Biochemist: The target is an RNA-binding protein from Eubacteriales: MMERLPFEIGRAVQSRQGRDAGRCFVILQVVDEQFVMMADGLTRKLDHPKKKKVKHLHPKPCKMEGVAEGIASRQLLDSDLRKFLKANGLEIDQPLCKEG

The starting nanobody, numbered sequentially, is: QVQLVETGGGLVQAGGSLRLSCAASGNISSINIMGWFRQAPGKQRELVAAIYSSGTIVYADSVKGRFTISRDNTKGSVYLQMNSLKPEDTAVYYCAAYLWDESGRFVDYWGRGTQVTVSS

Structural biologist: Every structure and binding outcome here is computed rather than measured.

Biochemist: The binder's Y52, in CDR2, touches target I9 and A68 and hydrogen-bonds to A68's backbone. Is predicted binding lower or higher after Y52→W?

Structural biologist: Essentially the same, so the starting design remains the template. Tryptophan adds target I71 and A72, but that hydrogen bond goes, as does one from binder S53 to target Q29. Gains and losses may cancel.

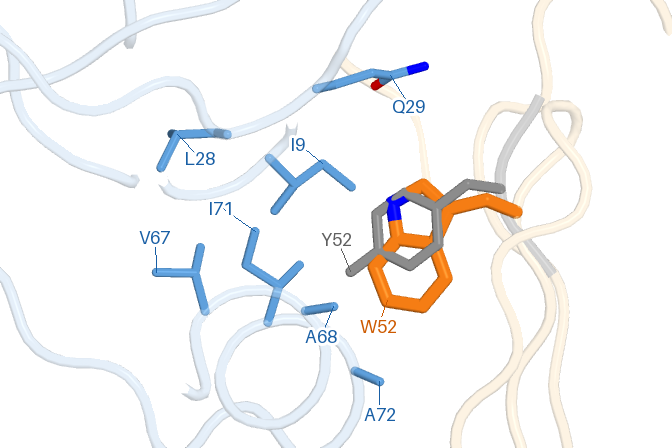
Y52→W near target I9, A68, I71 and A72, with the old side chain gray, the new orange and target residues blue. Each close-up shows one of several predicted models, with close polar atoms joined by dashes; the text counts only contacts that most of the models share.

Biochemist: In CDR3, G104 only grazes target D47, H48 and P49. Does G104→N leave predicted binding intact?

Structural biologist: Yes, and improves it, making this the template. Asparagine reaches target M37, probably supplying contact that glycine, without a side chain, cannot.

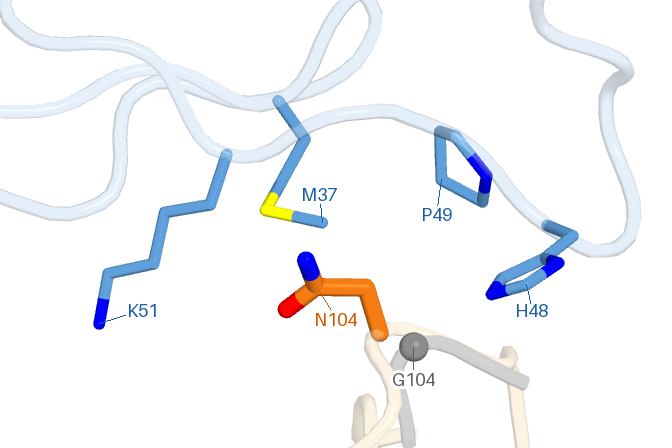
G104→N near target M37, H48 and P49.

Biochemist: CDR3's Y98 touches target A72 and R74 and hydrogen-bonds to A72's backbone. Might Y98→L make a weaker binder?

Structural biologist: Yes, weaker in the prediction. Leucine keeps only the A72 contact, and binder N32 loses a backbone hydrogen bond to target Q29. The shorter side chain apparently cannot replace tyrosine's contacts in this template.

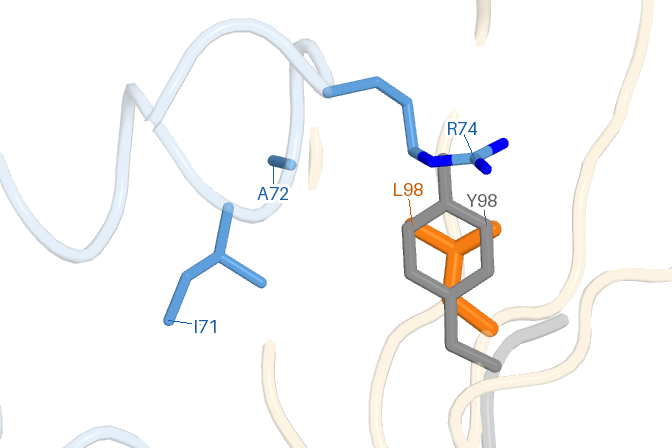
Y98→L near target I71, A72 and R74.

Biochemist: True or false: Y98→W, replacing that same tyrosine, would outperform the template.

Structural biologist: False, it is predicted to underperform. Tryptophan hardly reaches target A72 or R74, so its larger ring may fit poorly.

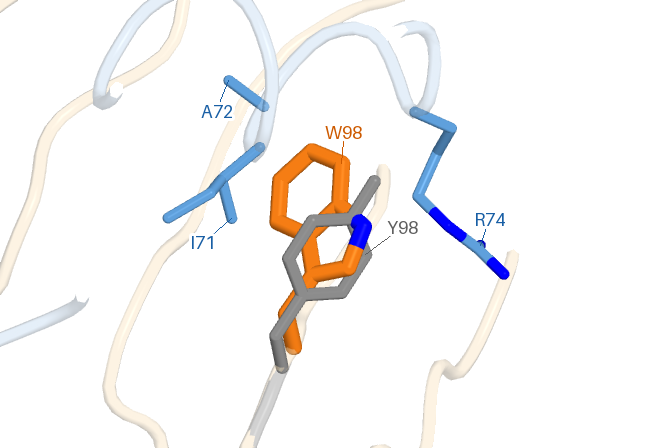
Y98→W near target I71, A72 and R74.

Biochemist: D108, in CDR3, forms a salt bridge with target R74. Does D108→S lower or raise predicted binding?

Structural biologist: It lowers it greatly, and the binder can't be placed reliably. Neutral serine cannot pair with arginine's positive charge, a likely cause.

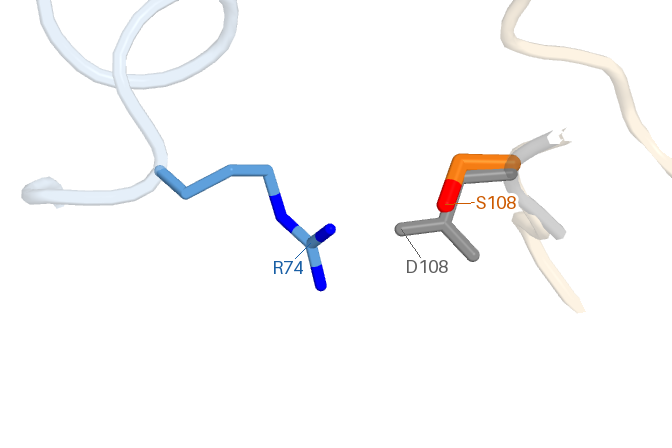
D108→S, overlaid on the earlier pose, near target R74.

Biochemist: Does binding survive D108→V at that same bridge?

Structural biologist: No, predicted binding falls sharply, again without a trustworthy arrangement. Polar and hydrophobic replacements both suffer, suggesting the charge matters.

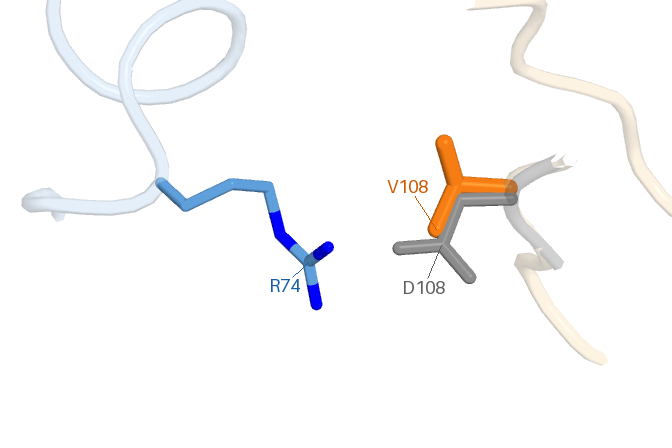
D108→V, overlaid on the earlier pose, near target R74.

Biochemist: CDR3's S103 hydrogen-bonds through its backbone to target H48. Would S103→H weaken binding?

Structural biologist: No, it is predicted to be equivalent, and the template stays. The bond persists, presumably because it doesn't involve the binder's side chain.

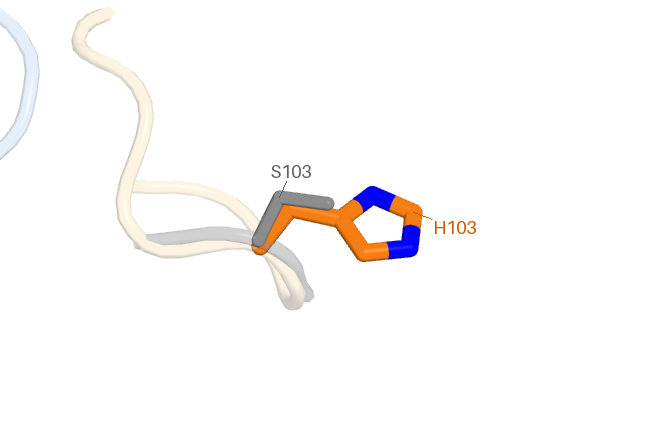
S103→H, with no target residue close enough to draw.

Biochemist: F106, also in CDR3, now just brushes target L46 and D47. True or false: F106→P would beat the template.

Structural biologist: True, the prediction improves, and we carry it forward. Proline sits against target D47. Binder Y98 trades its contact and hydrogen bond with target A72 for contact with I71, binder Y52 bonds to A72's backbone, and framework F37 reaches target R74. Proline restricts the backbone and may hold the loop in a favorable shape.

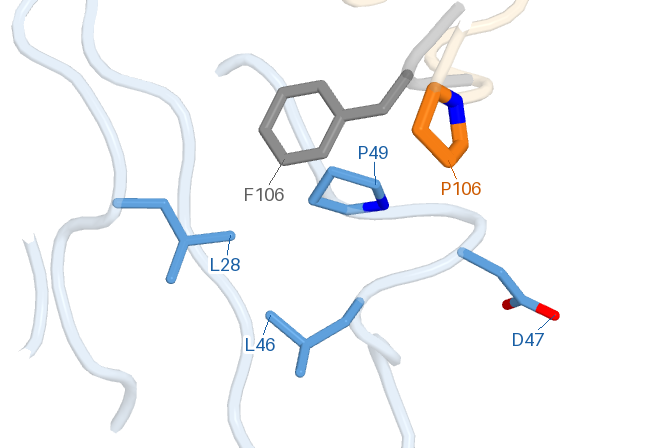
F106→P near target L46, D47 and P49.

Biochemist: CDR3's W100 lies against target L28, Q29, M37 and P49. Is predicted binding lower or higher after W100→Y?

Structural biologist: Higher, giving a new template. Tyrosine keeps all but L28, and binder N32, I33 and Y52 gain contact with target Q29. Binder S53 loses its bond to Q29, and T56 its contact with target I9. The smaller ring may let neighboring loops settle closer.

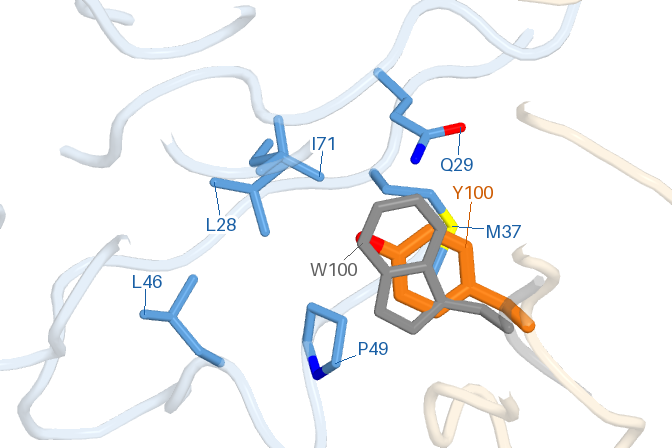
W100→Y near target L28, Q29, M37 and P49.

Biochemist: I33, in CDR1, now rests against target Q29. Does I33→N leave binding intact?

Structural biologist: No, predicted binding is severely impaired, and the placement becomes uncertain. Polar asparagine may disrupt hydrophobic packing that supports the loop, though one contact doesn't explain so large a drop.

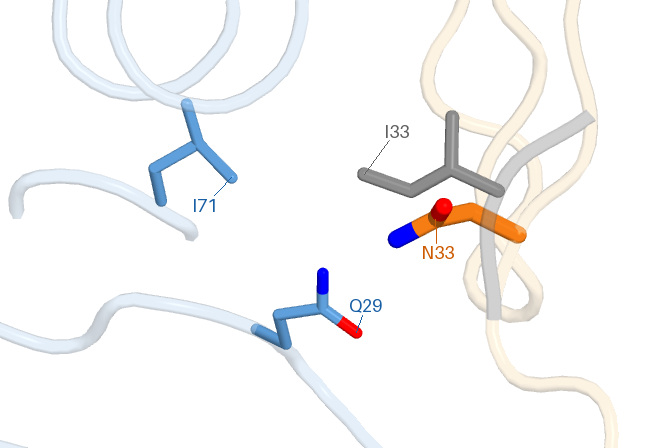
I33→N near target Q29 and I71.

Biochemist: Binder Y100 covers target Q29, M37 and P49. Might Y100→I make a weaker binder?

Structural biologist: Yes, far weaker in the prediction, with no dependable binding geometry. Both aromatics are accommodated here, so this patch probably needs a broad, flat ring that branched isoleucine cannot imitate.

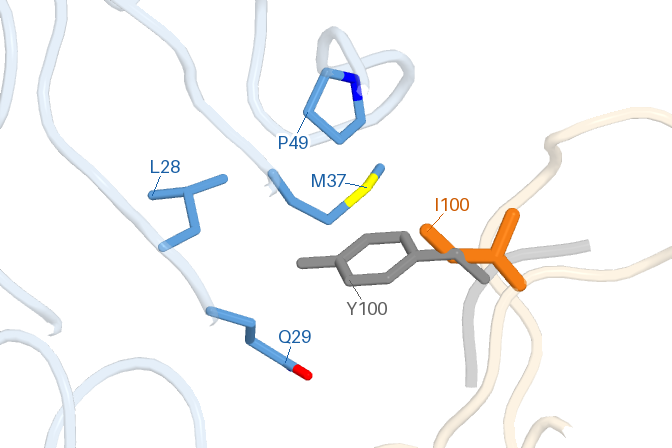
Y100→I, overlaid on the earlier pose, near target Q29, M37 and P49.

Biochemist: Binder Y52 now touches target I9, Q29 and A68 and bonds to A68's backbone. True or false: Y52→F would outperform the template.

Structural biologist: False, they are predicted to tie, so tyrosine stays. Phenylalanine loses the bond but keeps the packing, and both it and binder V58 gain target A72. The hydroxyl seems dispensable.

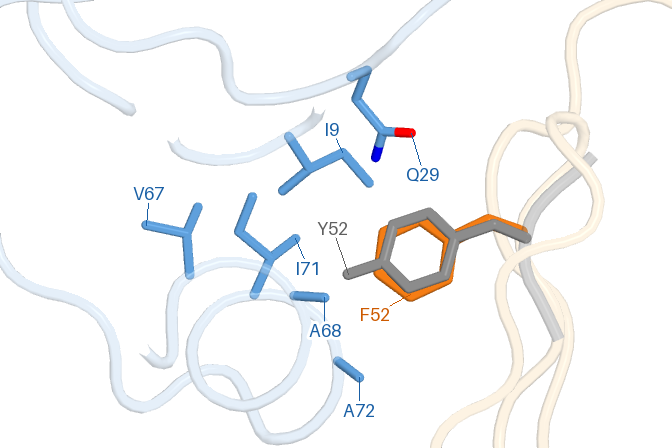
Y52→F near target I9, Q29, A68 and A72.

Biochemist: A96, at CDR3's base, scarcely contacts target R74. Does A96→Q lower or raise predicted binding?

Structural biologist: Neither, and the template stands. Glutamine is just as marginal, while binder F37 loses contact with R74. The extra length seems to find nothing useful.

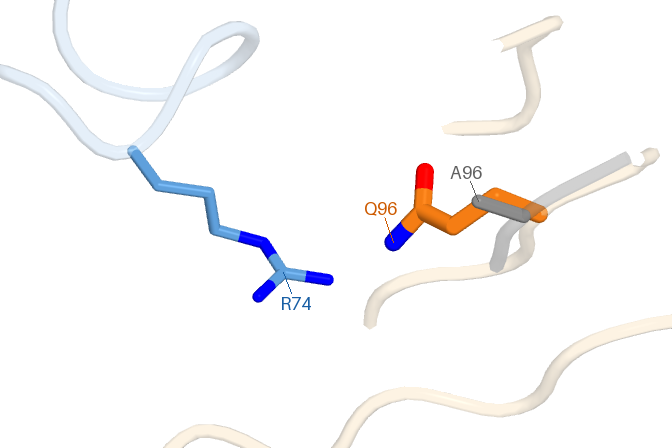
A96→Q near target R74.

Biochemist: Binder P106 sits against target D47. Does P106→L preserve binding?

Structural biologist: No, predicted binding drops steeply. Leucine still touches D47 and adds a backbone-to-backbone hydrogen bond with it, but binder R105 loses its bond to D47's backbone. Binder F37 and Y98 also lose target R74 and I71, respectively. Proline's value probably lies in shaping the loop.

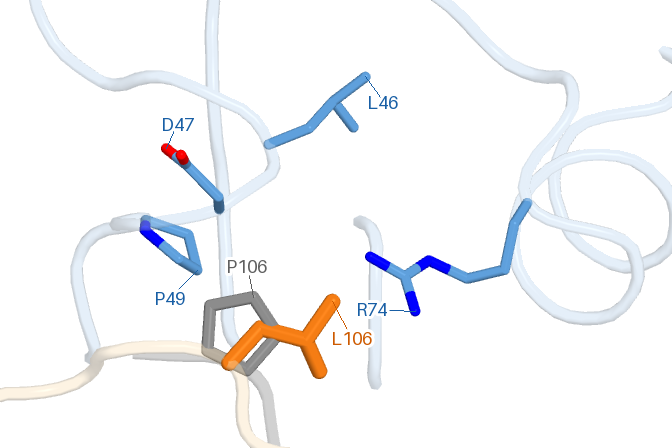
P106→L near target L46, D47 and R74.

Biochemist: In this template, binder Y98 touches target I71 and R74. Would Y98→W weaken binding here?

Structural biologist: Yes, it is again predicted to be weaker. Tryptophan keeps only R74, and binder R105 loses its bond to target D47's backbone. The extra bulk may disturb CDR3.

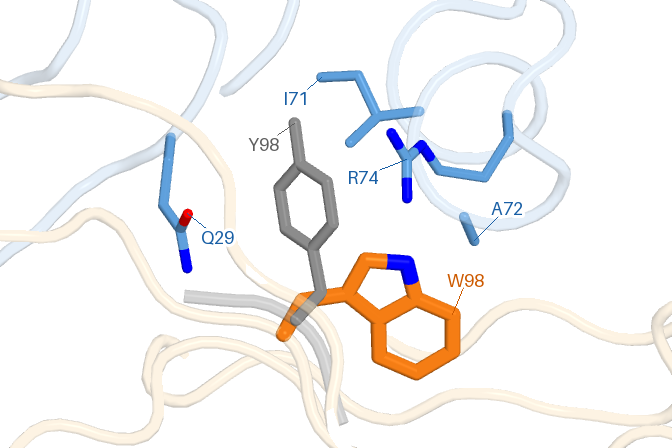
Y98→W near target I71, A72 and R74.

Biochemist: True or false: Y52→A, replacing the binder's ring beside target I9, Q29 and A68, would beat the template.

Structural biologist: False, it is expected to underperform. Alanine only skims I9, and binder I33 loses target Q29. Since tryptophan and phenylalanine both match tyrosine, filling this space seems to be what counts.

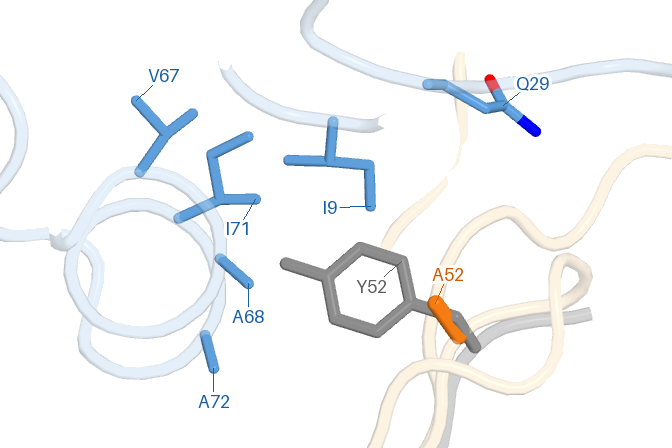
Y52→A near target I9, Q29 and A68.

Biochemist: With binder Y98 against target I71 and R74, is predicted binding lower or higher after Y98→L?

Structural biologist: About the same this time, so the template holds. Leucine makes little contact with either, and binder N32 loses target Q29, so contacts don't explain the tie. Perhaps the cost is smaller because tyrosine here has no hydrogen bond to target A72 to lose.

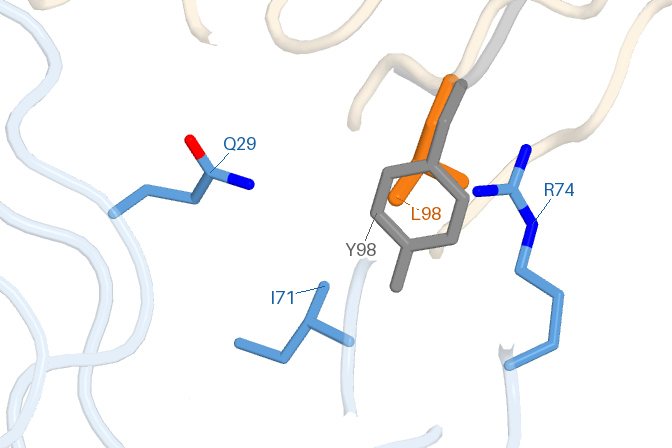
Y98→L near target I71 and R74.

Biochemist: Does D108→E, at the binder's salt bridge to target R74, leave binding intact?

Structural biologist: No, predicted binding is impaired, though less than with serine or valine earlier. Glutamate keeps the bridge and also lies against R74. Its additional carbon may make the geometry less favorable.

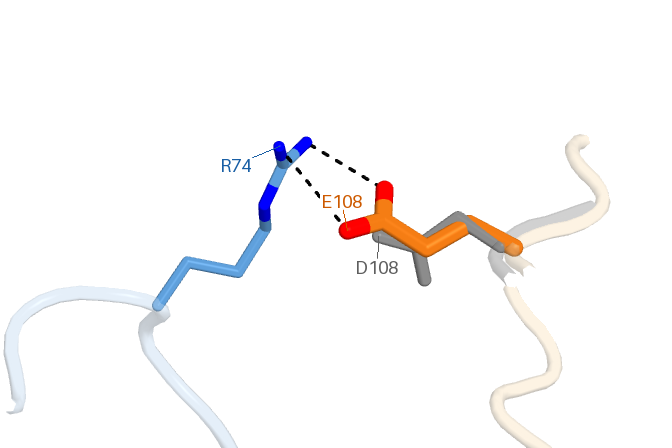
D108→E near target R74.

Biochemist: Which design is best overall?

Structural biologist: The one carrying G104→N, F106→P and W100→Y, with a confidently modelled interface and far better predicted binding than the start: QVQLVETGGGLVQAGGSLRLSCAASGNISSINIMGWFRQAPGKQRELVAAIYSSGTIVYADSVKGRFTISRDNTKGSVYLQMNSLKPEDTAVYYCAAYLYDESNRPVDYWGRGTQVTVSS

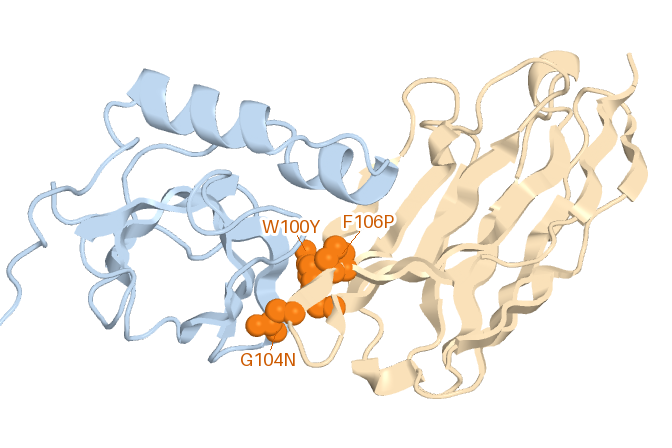
The final complex, with the target pale blue, the binder pale orange and side chains that differ from the start as orange spheres.

Biochemist: What does this target want from a binder?

Structural biologist: The predictions favor a short acidic side chain at binder position 108, paired with target R74, and an aromatic at 100, preferably tyrosine, over target Q29, M37 and P49. They favor proline at 106 beside target D47, asparagine at 104 reaching target M37, and isoleucine at 33 against target Q29. Position 52 suits an aromatic ring against target I9 and A68, and tyrosine is the safest choice at 98, beside target I71 and R74. Positions 96 and 103 tolerate the substitutions tried.

The changes to avoid, by these predictions, are neutralizing or lengthening D108, swapping the ring at 100 for isoleucine or at 52 for alanine, and placing asparagine at 33, tryptophan at 98 or leucine at 106.